# Mutating a minibinder against a MerR family regulator

The target is a MerR family transcriptional regulator from Rhodobacterales.

Target sequence: MNEIEIKQKIRFSTVAAAIDLTPKAFRNWLQRYELHLSSDYRTRGWTEFTVGDVAVLALTRELVSWGVGVEAANEFAYVVVMKKAKPLFHYRNTPAAALLQLFSGYVICLHAPDDAEGPRLILDPDLEGYCPGNFKSALWVNVHHVVNEAFARLASRTEDEATA

Starting binder: SEAAKEAERERLIRQAERKIDLDIDTFIRSANFLLEAIETGDEEKKEEYLDIIEDVKEHTIEFIEDVIEEYKEKLKEVDEAEDDD

Backbone model:
């Protein structure tokens, strides 16, 4: 049984592998942007990321793969993940799998027709199932699936490192 | 018209119901996972897992209360709306 805990410290290379991002691209993200994460990587360095950070970054990476800018994607992903995860971070030994159970449904990103500054991220995931007629397009992301894949990579990478 | 107002009230109530159902479903899933984790025998963590379930429950109640308050306001706005000819 793989029992990764939500507060477990995770180093840069493991995070990059878990979110399927090259080390170079992930380094560019961390240096170029002020990412919203639960860890304080700007002060404490790149060895103390959390499982929550992996969830946030995995969703960020998925949104970026569809053309959302990194800062906007990260801000949206942070709210989506941490809105549900807040009580889990009060405890020392919370399993990462418990965090995963909190995600269901989809996140919706809507592009409004008269948005002079480009597409907007709508923070109302409960509107899944339709796109109002005043929007040009919508992006639908299955949060559970995205986070589950990242956690699977995280578990696999951790086992490989333990046997090296 | 009153017919239009009634249709809008019904739509808002259905939206509120869907949001509340989602919150309840995610609570049930997390609680069941943690209860199964207790059953597989980590007695050292049993009390902490029960505390997590309770905290997630309280957080879920807060989400539901926020939905109810939000939709009370929306329904009041429908009732107070003026008919446009």
């Amino acid at each position: 049984m793989n029992e990764i805990e939500i507060k477990q410290k995770i180093r840069f290379s493991t995070v990059a592998a878990a979110i399927d991002l090259t080390p170079k691209a992930f380094r560019n993200w961390l240096q170029r942007y002020e990412l919203h994460l639960s860890s304080d990587y700007r002060t404490r360095g790149w060895t103390e990321f959390t499982v929550g950070d992996v969830a946030v970054l995995a969703l960020t990476r998925e949104l970026v793969s569809w053309g959302v800018g990194v800062e906007a994607a990260n801000e949206f992903a942070y709210v989506v993940v941490m809105k549900k995860a807040k009580p889990l971070f009060h405890y020392r030994n919370t399993p990462a799998a418990a965090l995963l159970q909190l995600f269901s449904g989809y996140v919706i990103c809507l592009h409004a027709p008269d948005d002079a500054e480009g597409p907007r991220l709508i923070l109302d995931p409960d509107l899944e199932g339709y796109c109002p007629g005043n929007f040009k397009s919508a992006l639908w992301v299955n949060v559970h699936h995205v986070v589950n894949e990242a956690f699977a990579r995280l578990a696999s990478r951790t086992e490989d490192e333990a046997t090296a | 018209s009153e017919a239009a107002k009634e249709a809008e009230r019904e739509r808002l109530i259905r939206q509120a119901e869907r949001k509340i159902d989602l919150d309840i479903d995610t609570f049930i899933r997390s609680a069941n996972f943690l209860l199964e984790a207790i059953e597989t025998g980590d007695e050292e963590k049993k009390e902490e897992y029960l505390d997590i379930i309770e905290d997630v429950k309280e957080h879920t109640i807060e989400f539901i209360e926020d939905v109810i308050e939000e939709y009370k306001e929306k329904l009041k706005e429908v009732d107070e709306a003026e008919d446009d000819d």

All structures and mutation effects here come from computational prediction, not measurement.

## Step 1: D55N and V56T

Problem: Explain what D55N and V56T do to the predicted binding of the template, the best design so far.

Solution: They impair predicted binding. In the binder's second helix, D55 hydrogen-bonds to target Y91, while V56 grazes target P87, L88 and L102. Removing a charge or adding a hydroxyl beside nonpolar residues may hurt, but the variant cannot be placed reliably, so its contacts are unknown.

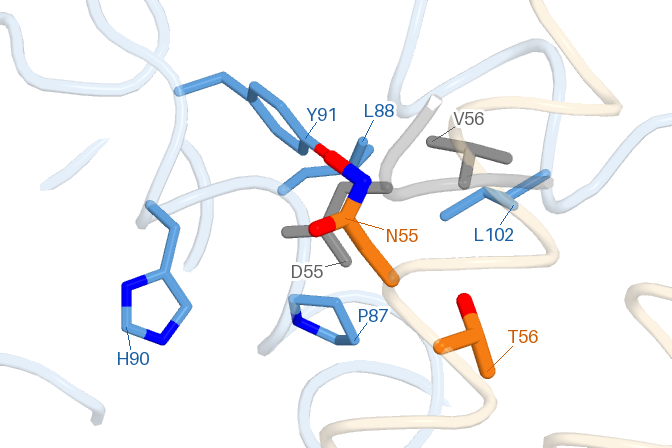
D55N and V56T near target P87, L88, H90, Y91 and L102, with old side chains gray, new ones orange and target residues blue. These views use one predicted model apiece and draw its polar contacts as dashes; the text goes by what most predictions agree on, which may be fewer bonds.

## Step 2: R29Y and L34V

Problem: True or false: the R29Y/L34V variant is predicted to bind less tightly than the template.

Solution: True, modelled binding is weaker. In the binder's first helix, R29 brushes target Q101, F103 and S104, and L34 rests against target P95 and A98. Valine may be too short to reach that patch, though no dependable pose confirms this.

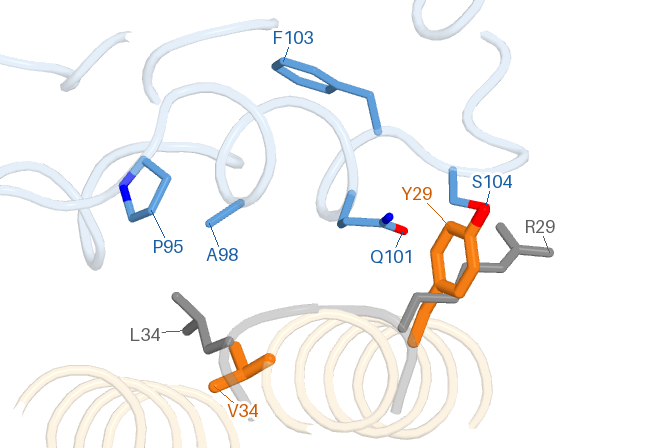
R29Y and L34V beside target P95, A98, Q101, F103 and S104.

## Step 3: D23Y and T40V

Problem: Compared with the template, does the D23Y/T40V version have improved predicted binding?

Solution: No, predicted binding declines. Binder D23 forms a salt bridge with target K84, whereas binder T40 has no steady partner. The new pose is uncertain, but neutral tyrosine cannot keep that charge pair, a plausible cost.

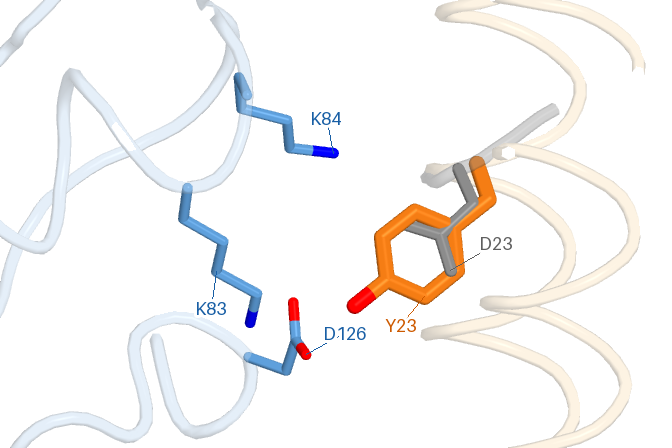
D23Y overlaid on the template's pose, near target K83, K84 and D126.

## Step 4: R29I and F63N

Problem: Explain how R29I and F63N affect modelled binding.

Solution: They weaken it in the prediction. The binder gives up an arginine near target Q101 and an aromatic ring lying against target K83. With no trustworthy placement, neither mutation can be singled out.

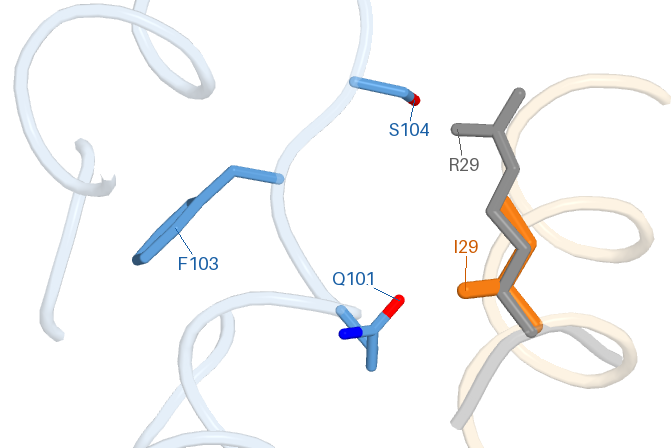
R29I overlaid on the template's pose, near target Q101, F103 and S104.

## Step 5: Y49H and V56I

Problem: True or false: Y49H with V56I is expected to loosen binding relative to the template.

Solution: True, looser binding is expected. Binder Y49 lies against target P95, a common pairing of aromatic ring and proline. Histidine offers less surface, and isoleucine adds bulk near target P87 and L88, but their contacts remain unresolved.

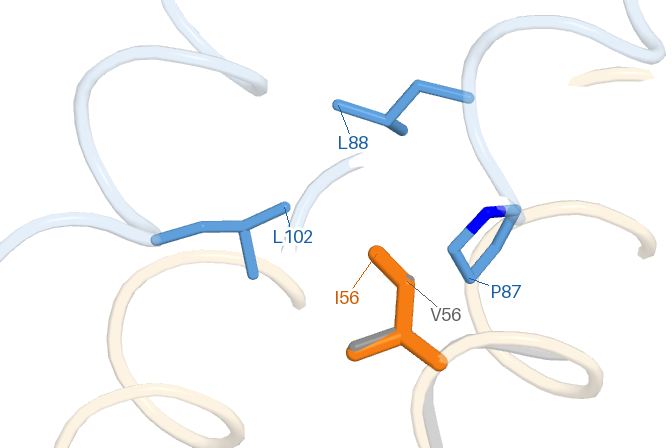
V56I beside target P87, L88 and L102.

## Step 6: S30E and Y49V

Problem: Could you tell me if S30E with Y49V improves on the template's computed binding?

Solution: No, computed binding falls, and no clear pose emerges. Binder S30 lightly touches target A98, Q101 and L102. Glutamate may put a charge on this largely nonpolar patch, while Y49V removes the ring that covers target P95.

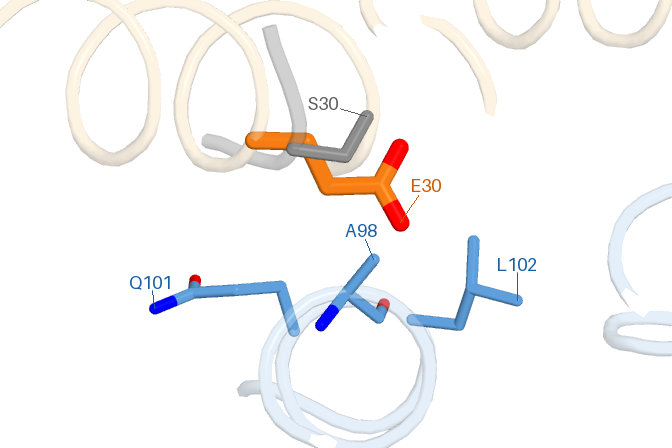
S30E beside target A98, Q101 and L102.

## Step 7: F33Y and H59S

Problem: Explain what F33Y and H59S do to predicted binding.

Solution: They impair predicted binding and leave the pose uncertain. Binder F33 covers target P95, A97, A98 and Q101. Binder H59 hydrogen-bonds to the target's K83 backbone and leans on its P87. Tyrosine preserves the ring, whereas serine may be too short to replace histidine.

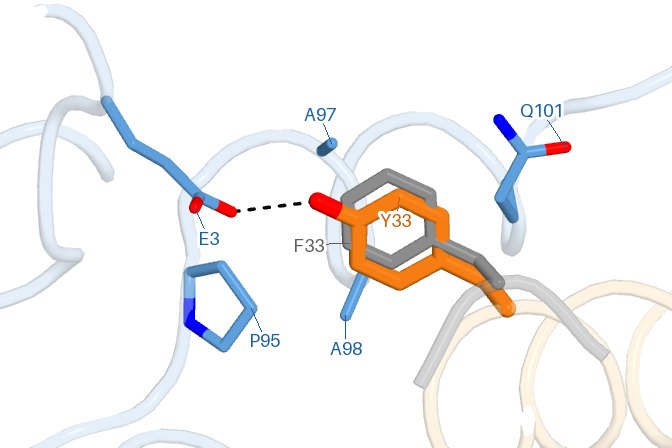
F33Y beside target E3, P95, A97, A98 and Q101.

## Step 8: R29L and Y49L

Problem: True or false: the R29L/Y49L variant has lower predicted affinity than the template.

Solution: True, predicted affinity drops, with no reliable pose. Binder R29 makes only glancing contacts, while leucine at 49 may fit target P95 less well than a flat ring. All three Y49 replacements lose, though each has a companion mutation.

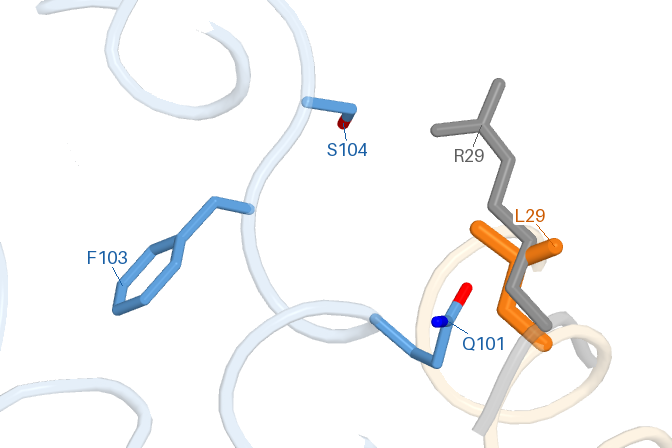
R29L overlaid on the template's pose, near target Q101, F103 and S104.

## Step 9: R29Y and K45A

Problem: Against the template, does the R29Y/K45A version show improved modelled binding?

Solution: No, modelled binding declines, so the starting design remains the template. Binder K45 pairs with target E5 and touches target N93. Alanine cannot form that salt bridge, but the new pose is unclear, and R29Y may also contribute.

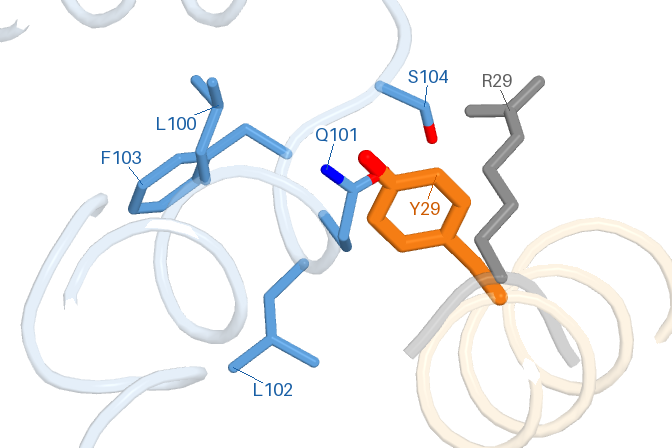
R29Y overlaid on the template's pose, near target L100 through S104.

## Step 10: S30M and F33Y

Problem: Explain what S30M and F33Y do to computed binding.

Solution: They greatly enhance computed binding, and this variant becomes the template. Where serine hardly reaches, binder M30 settles against target A98 and L102. Binder Y33 retains packing with target P95, A97 and A98 and adds a hydrogen bond to target E3. Elsewhere, binder R18 meets target D126, and binder T26 hydrogen-bonds to target K84.

Methionine's long, flexible, nonpolar side chain plausibly fills a gap. F33Y also appears in the losing step 7, but neither mutation is tested alone.

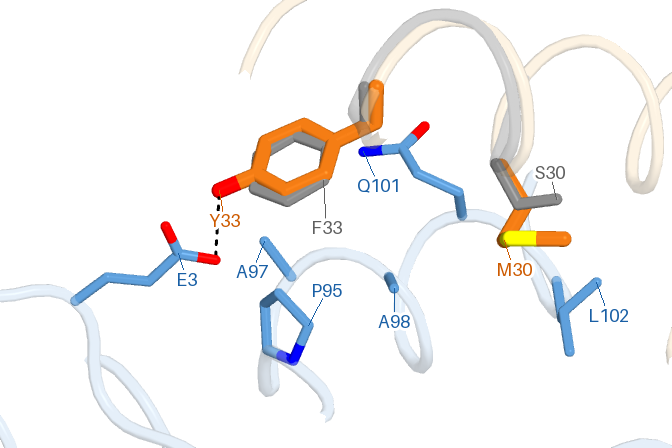
S30M and F33Y beside target E3, P95, A97, A98, Q101 and L102.

## Step 11: Y33F and H59D

Problem: True or false: the Y33F/H59D variant is predicted to bind less tightly than the new template.

Solution: True, predicted binding is far weaker. Binder F33 still covers the target's P95 patch but lacks the hydroxyl that bonds to target E3. Binder D59 still touches target P87 but loses the bond to the K83 backbone, probably because a carboxylate cannot donate a hydrogen bond. Either loss may matter.

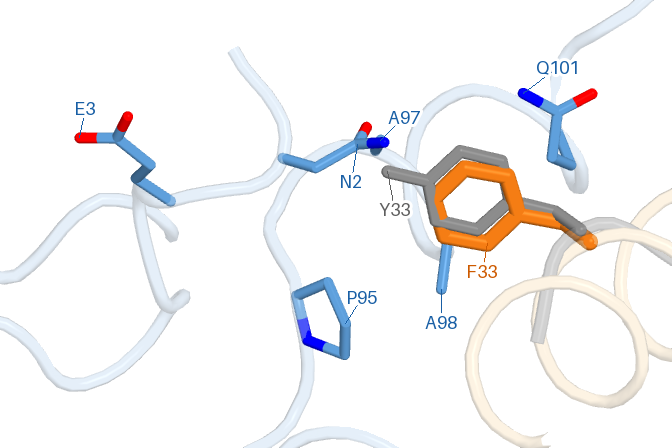
Y33F beside target N2, E3, P95, A97, A98 and Q101.

## Step 12: R11M and E48V

Problem: Compared with the template, is predicted binding improved by R11M and E48V?

Solution: No, it is predicted to decline sharply. Binder R11 hydrogen-bonds to the backbone of target G129. Binder E48 grips a target loop, bonding to the R92 and N93 backbone and the N93 side chain. The variant has no settled pose, but neither nonpolar replacement could reproduce those bonds.

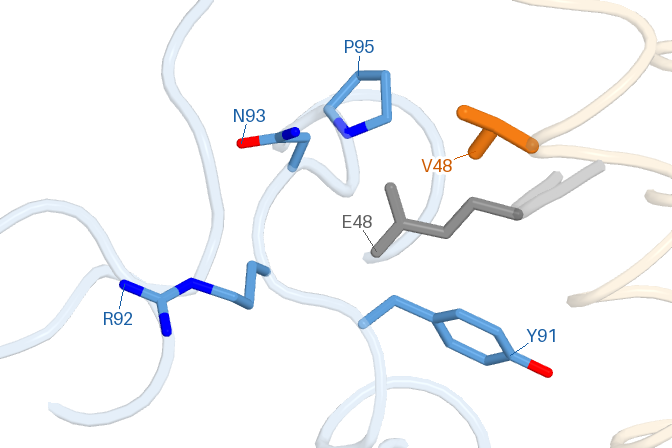
E48V beside target Y91, R92, N93 and P95.

## Step 13: M30S and F63L

Problem: Explain how M30S and F63L change expected binding.

Solution: They severely impair expected binding, leaving the placement doubtful. Returning to serine presumably undoes the packing against target A98 and L102. F63L also removes the ring lying along target K83 and K84, so the cost may be shared.

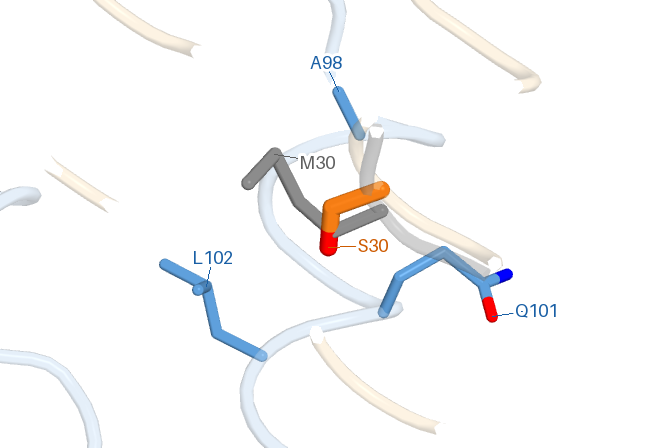
M30S beside target A98, Q101 and L102.

## Step 14: F27W and D51E

Problem: True or false: F27W with D51E gives weaker modelled binding than the template.

Solution: True, modelled binding is much weaker. Binder F27 skims target L102, while W27 finds no steady contact. Binder E51 stays against target Y91 but loses the backbone hydrogen bond seen with D51. The binder shifts, perhaps to accommodate the larger side chains, and its R11, R18 and L22 lose hold of target G129, D126 and G105, respectively.

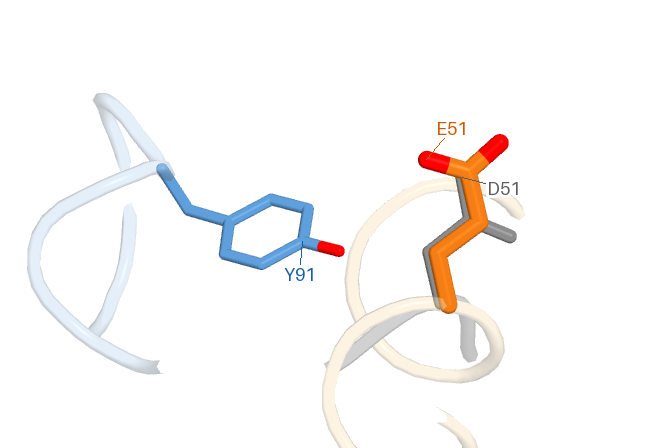
D51E beside target Y91.

## Step 15: T26Q and F63N

Problem: Could you tell me if the T26Q/F63N version improves on the template's predicted binding?

Solution: Yes, predicted binding improves, and both mutations are kept. Binder Q26 preserves the hydrogen bond to target K84, now packs against it too, and bonds to the backbone of target S104. Where phenylalanine only packs, binder N63 hydrogen-bonds to both backbone and side chain of target K83. Binder V56 gains packing with target L102, while binder R11 and L22 release target G129 and Y106.

Amides both donate and accept hydrogen bonds, which may suit these polar sites. F63N also features in the losing step 4, so its value may depend on the surrounding sequence, or T26Q may supply the gain.

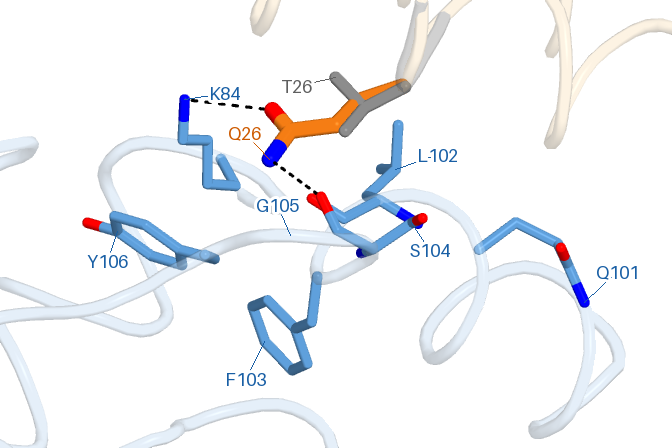
T26Q beside target K84 and Q101 through Y106.

## What this target wants from a binder

The best design carries T26Q, S30M, F33Y and F63N, and is predicted to bind far better than the start, with a confidently modelled interface.

Final binder: SEAAKEAERERLIRQAERKIDLDIDQFIRMANYLLEAIETGDEEKKEEYLDIIEDVKEHTIENIEDVIEEYKEKLKEVDEAEDDD

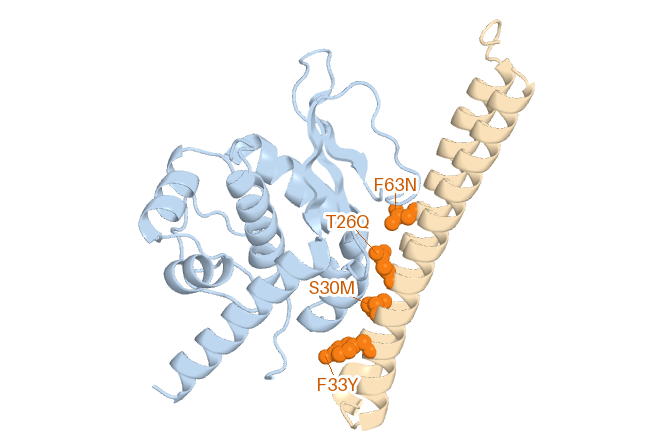
The final complex, with the target pale blue, the binder pale orange and side chains that differ from the start as orange spheres.

The predictions favor a nonpolar center over target P95, A97, A98 and L102, built from binder M30, L34 and the aromatic rings of Y33 and Y49. Binder I52 and V56 extend this packing toward target Y91 and L88.

Around that center, they favor polar side chains with specific partners. Binder Q26 bonds to target K84 and S104, binder H59 and N63 to target K83, and the binder's acidic E48, D51 and D55 line the target loop from Y91 to N93. Salt bridges join binder D23 to target K84, binder K45 to target E5, and binder R18 to target D126 and E128.

The predictions disfavor variants with a small or charged residue at binder position 30, shorter side chains at 34 or 49, extra bulk at 27 and 51, or lost polar partnerships at 23, 45, 48 or 59. Because every step pairs two mutations, these preferences for single positions remain inferences.